Side-chain substitutions in a minibinder for ScpB

The target is ScpB, a subunit of the SMC-Scp complex, from the Terrabacteria group: MAHAAAPGAGEPGADPAAGPGSNGEGTTDVRNVIECLLLARGGPVRLEEMRRVLDVGEAELIATLAALQVEYAGRGLQIQEVAQGYQLCTRPEYAAYVQRLLRVGELEPLTRATLDVLAIVAYRQPVTRAEIDAIRGDQSVHHLVKLEERRLICEVGRRPGPGRPILYGTTEGFLRYFGLKDLSQLPQMGAHEFSTVLAPPRP

The starting binder has 71 residues: MSEEEKRKYRIKQMILGIRIADFAKQLAAKMPDGSGGVNELTPETIKRLLKESPEFRKQFEEFIREEAKRQ

Folding the sequences together gives this model.
């Protein structure tokens, strides 16, 4: 598919002074421009990017963003500061409605015991039910059924020997559920990864 | 510390890590962005949310406190 430029259907009579704002006589409201930028990006916009577009100082921009956040109080949308800048997003109290519209899966939260089984499969795969039971000290069959229903684990083989028990492993769905590129990132999910972020403020 | 004690500690840390990640995912899902970023919760994203959202941090810290009581 070639991106052929449209033939130049010139717009004669265009006033060169009409460039900024077709209503040109009012002051440009920086808050409105920020809204447009955040909506158009569909994700985070960094402060330095906004500064280049708006040609305003950083302090003014931060104050404007704070004022805009106040305007969004009590609304369905919010402006959220994230590591890569600011983004426009929906508020969490409306997540159920948004999920219904977007047809995101309607999954019940996994119980603590089911998550424990999932963790064992993730770190010890390929692993049998008996091995999981031994590690847990409890029966795991119901949890394995639930995890398979959720497509977080699957049969990846069978152990040789009597009974040929099923070997379980994680799926692509597991990777998506936890935002992992691949299994090599599993050590990054250890509880110790969060201890420094949650440490009390230092004196 | 014995090798068995080190092994038990690692398993416990892995289990807690998965519980923490799932809780963080459930908490972040209360703030859907409409563009479908909900399933990209890496440890880095969780750390970012902890720094950037006081409400997320408050509830996450409460969860961690409750988990620590069990251990």

The site combines nonpolar target residues, including Ala119, Phe178, Phe194 and Val197, with Tyr123, Tyr177 and the charged Arg112, Asp116 and Arg124. The binder meets it with three helices, chiefly the first. All structures and effects on binding here come from computer prediction, not measurement. Each mutant is compared with the baseline, the best design so far.

What happens on changing binder glutamate 52 to glutamine, at a second-helix position with no steady target contact?

Result: Predicted binding is about the same. Gln52 also makes no lasting contact, which probably explains why its charge matters little. The starting design remains the baseline.

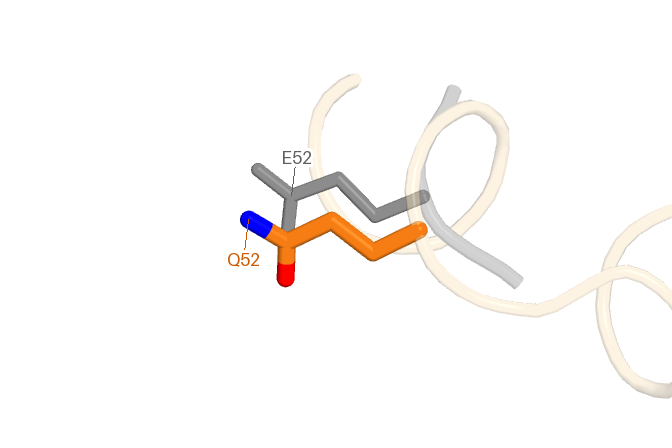
Glutamate 52 to glutamine is shown with the old side chain gray and the new orange; target residues, blue elsewhere, are too distant to appear. These views use one predicted model apiece and draw its polar contacts as dashes; the text counts only contacts that most of the models share.

What about alanine 21 to methionine, where the binder's first helix rests against target Phe178?

Result: The mutant is predicted to bind much more tightly and becomes the baseline. Met21 reaches target Pro187 as well as Phe178, suggesting that it fills nonpolar space alanine leaves empty. The binder also shifts, bringing its Tyr9 and Gln13 against target His192.

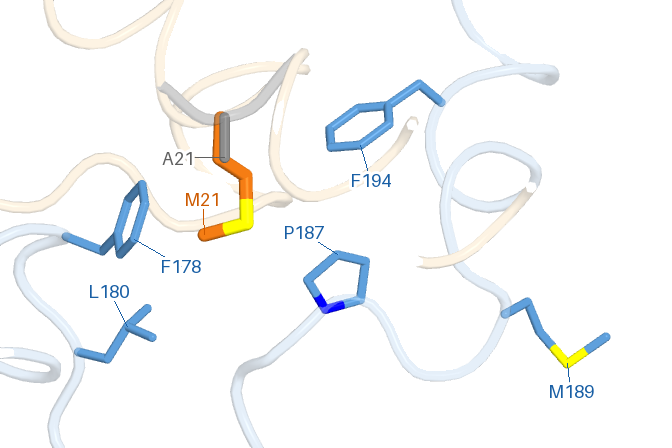
Alanine 21 to methionine is shown with target Phe178, Pro187 and Phe194.

How does methionine 14 to glutamine fare, at a first-helix position lying against target Tyr123?

Result: This design is predicted to bind more tightly, and Gln14 is carried forward. It still meets Tyr123, while binder Leu41 gains a backbone hydrogen bond with target Phe178. An amide may suit the nearby polar groups better than methionine does.

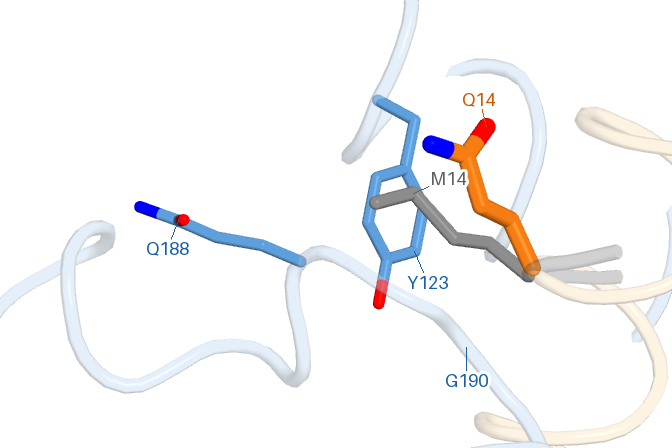
Methionine 14 to glutamine appears beside target Tyr123, Gln188 and Gly190.

Binder Arg7, in the first helix, grazes the similarly charged target Arg124. What does arginine 7 to glutamate do?

Result: Predicted binding hardly moves, and the baseline stays. Glu7 forms a salt bridge with Arg124, but competition from water may leave little net benefit.

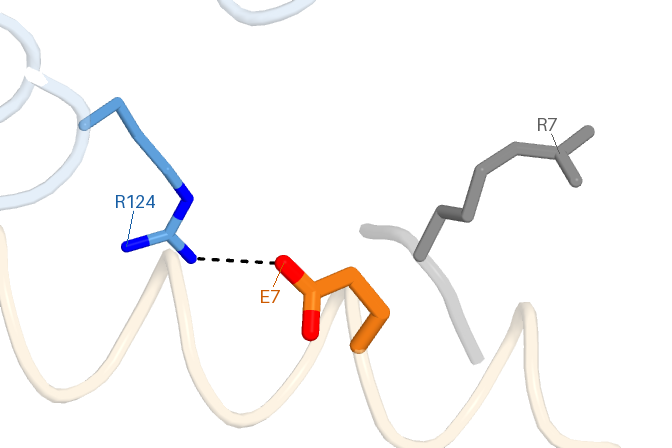
Arginine 7 to glutamate is shown with target Arg124.

What follows from arginine 10 to asparagine, at a first-helix position without a consistent target partner?

Result: No real change in binding is predicted, so Arg10 stays. Asn10 finds no partner either, although binder Arg7 gains a hydrogen bond involving backbone with target Arg124.

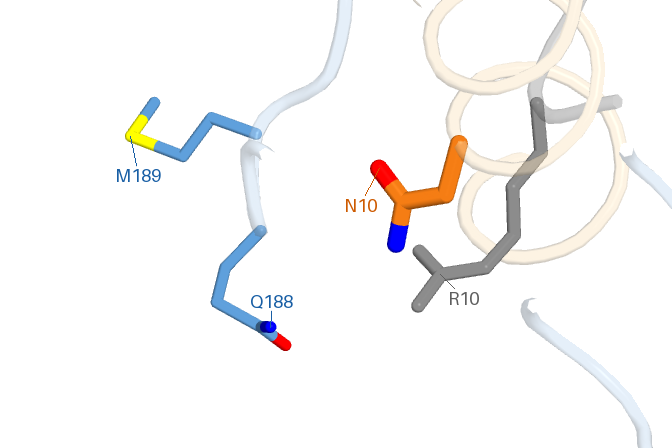
Arginine 10 to asparagine appears near target Gln188 and Met189.

What if glutamine 14 to methionine is paired with arginine 57 to tyrosine? Binder Gln14 touches target Tyr123, and Arg57, in the third helix, hydrogen-bonds to the backbone of target Val197.

Result: The pair is predicted to bind more weakly and is dropped. Met14 still meets Tyr123, while Tyr57 trades the hydrogen bond for contact with target Leu198. The earlier comparison at position 14 suggests that methionine contributes to the loss; the tyrosine's share is unknown.

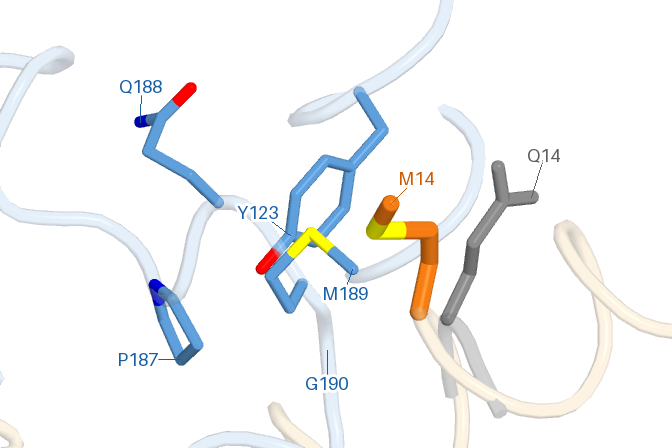
Glutamine 14 to methionine is shown with target Tyr123, Pro187 and Gln188.

How does the binder respond to isoleucine 18 to glutamate, where its first helix presses against target Ala119 and Tyr123?

Result: It is predicted to bind much more weakly, and Ile18 is retained. The mutant cannot be placed reliably, so its contacts are unknown. Burying a carboxylate against a largely nonpolar surface is a likely cost.

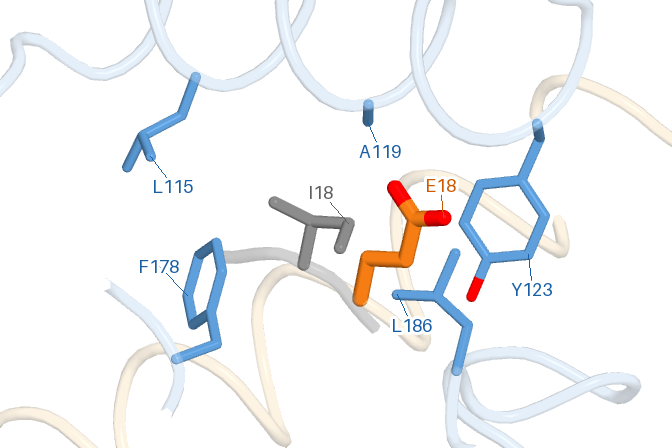
Isoleucine 18 to glutamate is overlaid on the baseline pose with target Ala119, Tyr123 and Phe178.

What comes of glutamine 26 to isoleucine together with glutamate 40 to proline? The binder's first-helix Gln26 brushes target Tyr177, and its loop residue Glu40 brushes target Gly179.

Result: Much weaker binding is predicted, and neither substitution is kept. Ile26 has no steady contact, while Pro40 lies against target Phe178 and Gly179. The binder shifts and loses contacts with target Ala191 and His192, which may explain the drop, though neither substitution can be singled out.

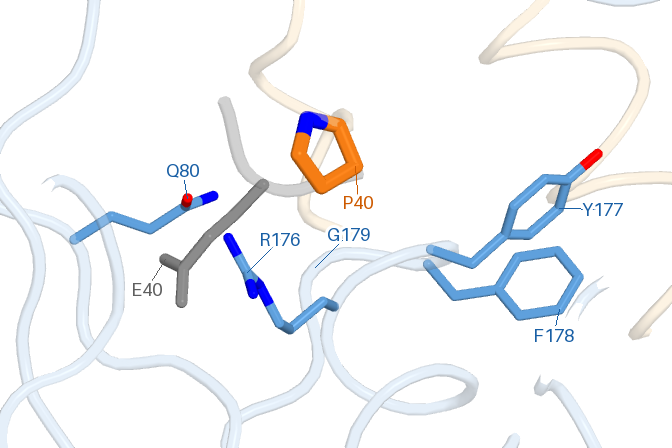
Glutamate 40 to proline is shown in the mutant's pose with target Tyr177, Phe178 and Gly179.

What is the effect of arginine 57 to alanine, removing the binder side chain that hydrogen-bonds to target Val197's backbone?

Result: The mutant is predicted to bind about as tightly as the baseline, which stands. Ala57 makes no lasting contact, so that hydrogen bond appears dispensable.

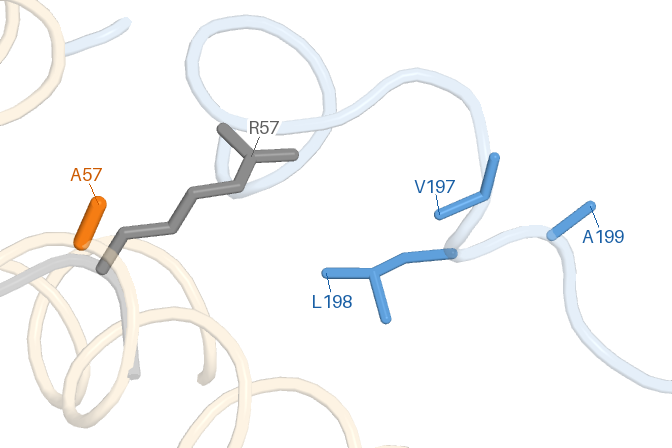
Arginine 57 to alanine appears with target Val197, Leu198 and Ala199.

How do leucine 41 to phenylalanine and leucine 50 to valine fare together? Binder Leu41, in a loop, shares a backbone hydrogen bond with target Phe178, and second-helix Leu50 touches target Val197.

Result: With both, the binder is predicted to bind more tightly, and it becomes the baseline. Each position keeps its contact, while binder Ile18 gains target Phe178 and binder Thr42 gains target Gln185. A subtly better fit is plausible, but the credit cannot be divided.

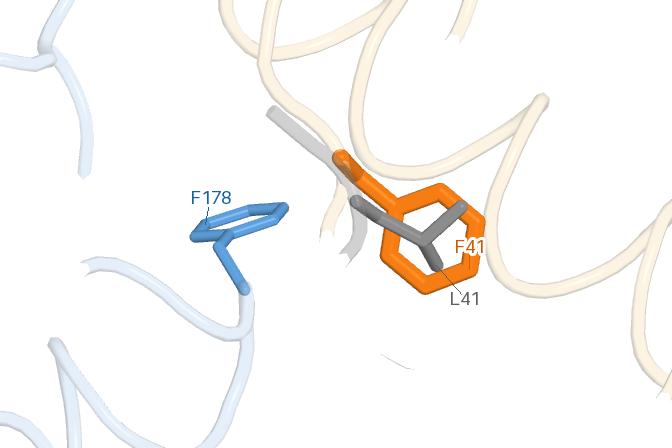
Leucine 41 to phenylalanine is shown in the mutant's pose with target Phe178.

What about glycine 36 to phenylalanine with isoleucine 46 to tyrosine? The binder's loop residue Gly36 skims target Ala95, and second-helix Ile46 rests on target Phe194.

Result: This mutant is predicted to bind much more weakly and is set aside. Phe36 only skims target Arg91, Pro92 and Ala95, and Tyr46 stays on Phe194. Binder Ile18 loses target Phe178, and binder Ile64 loses target Leu198, so added bulk at either position may disturb the fit.

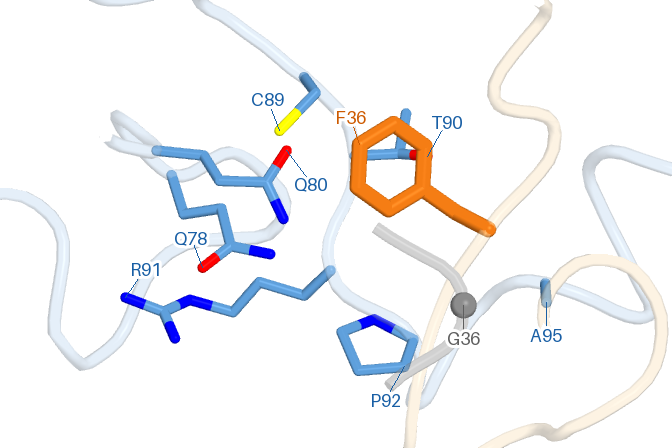
Glycine 36 to phenylalanine appears with target Arg91, Pro92 and Ala95.

Binder Ile11, in the first helix, nestles against target Ile120, Arg124 and Ile135. What does isoleucine 11 to valine do?

Result: Predicted binding is essentially level, and Ile11 stays. The shorter valine only grazes Arg124 and Ile135, while binder Gln14 gains a hydrogen bond to Arg124 that may compensate.

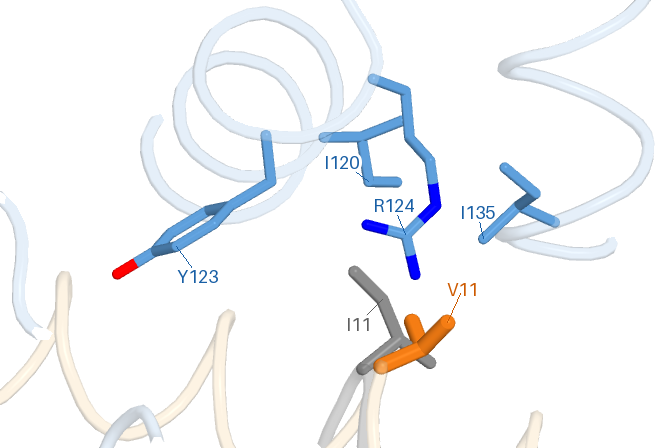
Isoleucine 11 to valine is shown with target Ile120, Arg124 and Ile135.

What happens with glutamine 26 to phenylalanine alone, where the binder lightly touches target Pro109 and Tyr177?

Result: Predicted binding is far weaker, so Gln26 remains. No dependable bound arrangement emerges, and the glutamine's slight contacts do not explain the loss. Both mutants with a nonpolar residue here fare badly, hinting at a need for polarity, though the isoleucine came with another substitution.

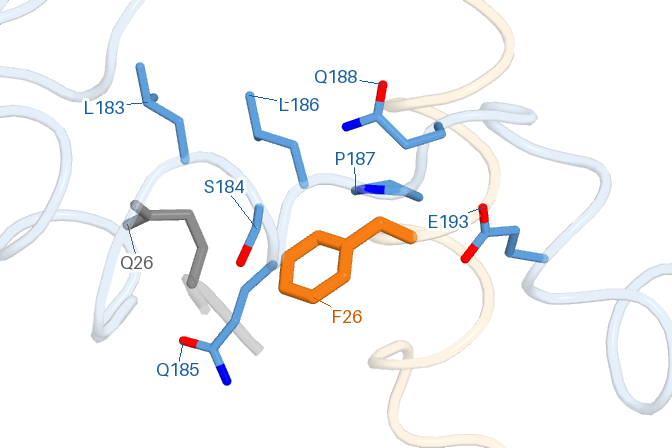
Glutamine 26 to phenylalanine is overlaid on the baseline pose, with target Gln185, Leu186 and Pro187 among the residues drawn.

What does lysine 25 to arginine change? Binder Lys25, in the first helix, lies along target Tyr177 and hydrogen-bonds to its backbone.

Result: The two designs are predicted to bind about equally, and the baseline holds. Arg25 also touches and hydrogen-bonds to Tyr177, so either long, positive side chain seems to serve.

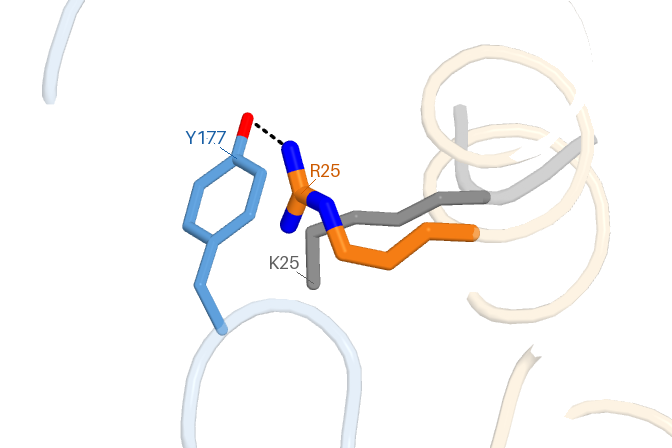
Lysine 25 to arginine appears beside target Tyr177.

And lysine 25 to tyrosine with phenylalanine 41 to aspartate? These binder residues hydrogen-bond to the backbones of target Tyr177 and Phe178, respectively.

Result: The combination is predicted to bind more weakly and is not kept. The binder shifts, with Tyr25 meeting target Arg103, and Asp41 forming a salt bridge to target Lys181 and a hydrogen bond to target Gln185. These apparently fail to repay the lost bonds to Tyr177 and Phe178, though either substitution could be responsible.

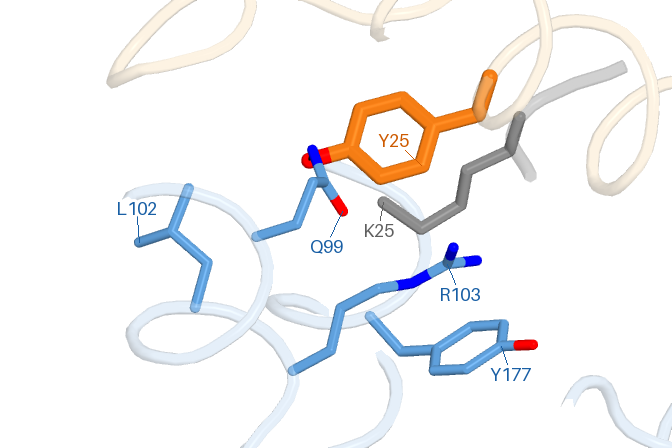
Lysine 25 to tyrosine is shown with target Leu102, Arg103 and Tyr177.

What follows from methionine 21 to glycine, where the binder now contacts target Phe178, Pro187 and Phe194?

Result: The glycine mutant is predicted to bind much more weakly, and Met21 stays. Gly21 scarcely reaches Phe178, and binder Tyr9 loses target His192. Removing the side chain probably empties a nonpolar pocket and may also loosen the helix.

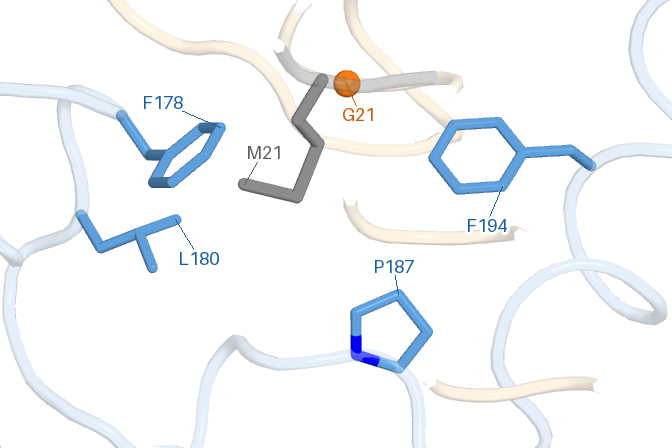
Methionine 21 to glycine appears with target Phe178, Pro187 and Phe194.

How does glycine 34 to phenylalanine fare, where the binder's loop just reaches target Pro92?

Result: Binding is predicted to be about unchanged, and the substitution is not adopted. Phe34 has no steady target contact, so its ring probably adds nothing to the interface.

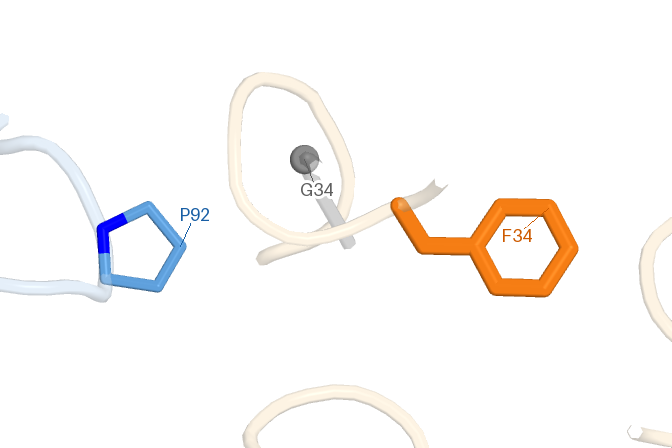
Glycine 34 to phenylalanine is shown with target Pro92.

The best design overall carries Gln14, Met21, Phe41 and Val50, and is predicted to bind much more tightly than the start, with a confidently modelled interface: MSEEEKRKYRIKQQILGIRIMDFAKQLAAKMPDGSGGVNEFTPETIKRLVKESPEFRKQFEEFIREEAKRQ

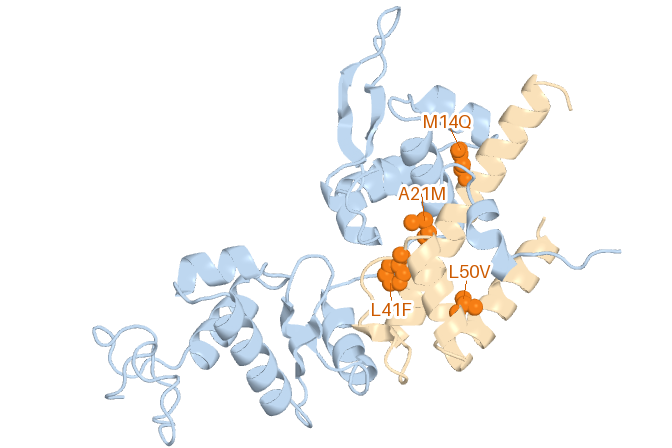
The whole final complex shows the target in pale blue, the binder in pale orange and the side chains that differ from the start as orange spheres.

The predictions favor a first helix with a nonpolar center: a long side chain such as Met21 against target Phe178, Pro187 and Phe194, and Ile18 against target Ala119, Tyr123 and Phe178. Around it, they prefer glutamine to methionine at binder position 14 and accept lysine or arginine at 25, beside target Tyr177. Binder Phe41 and Val50 are favored as a pair, preserving the backbone bond to target Phe178 and the contact with target Val197.

The predictions argue against a negative charge at binder position 18, a tiny residue at 21 and phenylalanine at 26. They also disfavor the paired substitutions tried at 26 and 40, 36 and 46, and 25 and 41, each of which costs contacts elsewhere. Adding a salt bridge at position 7 or removing a hydrogen bond at 57 makes little predicted difference, so the fit of the nonpolar center appears to deserve attention first.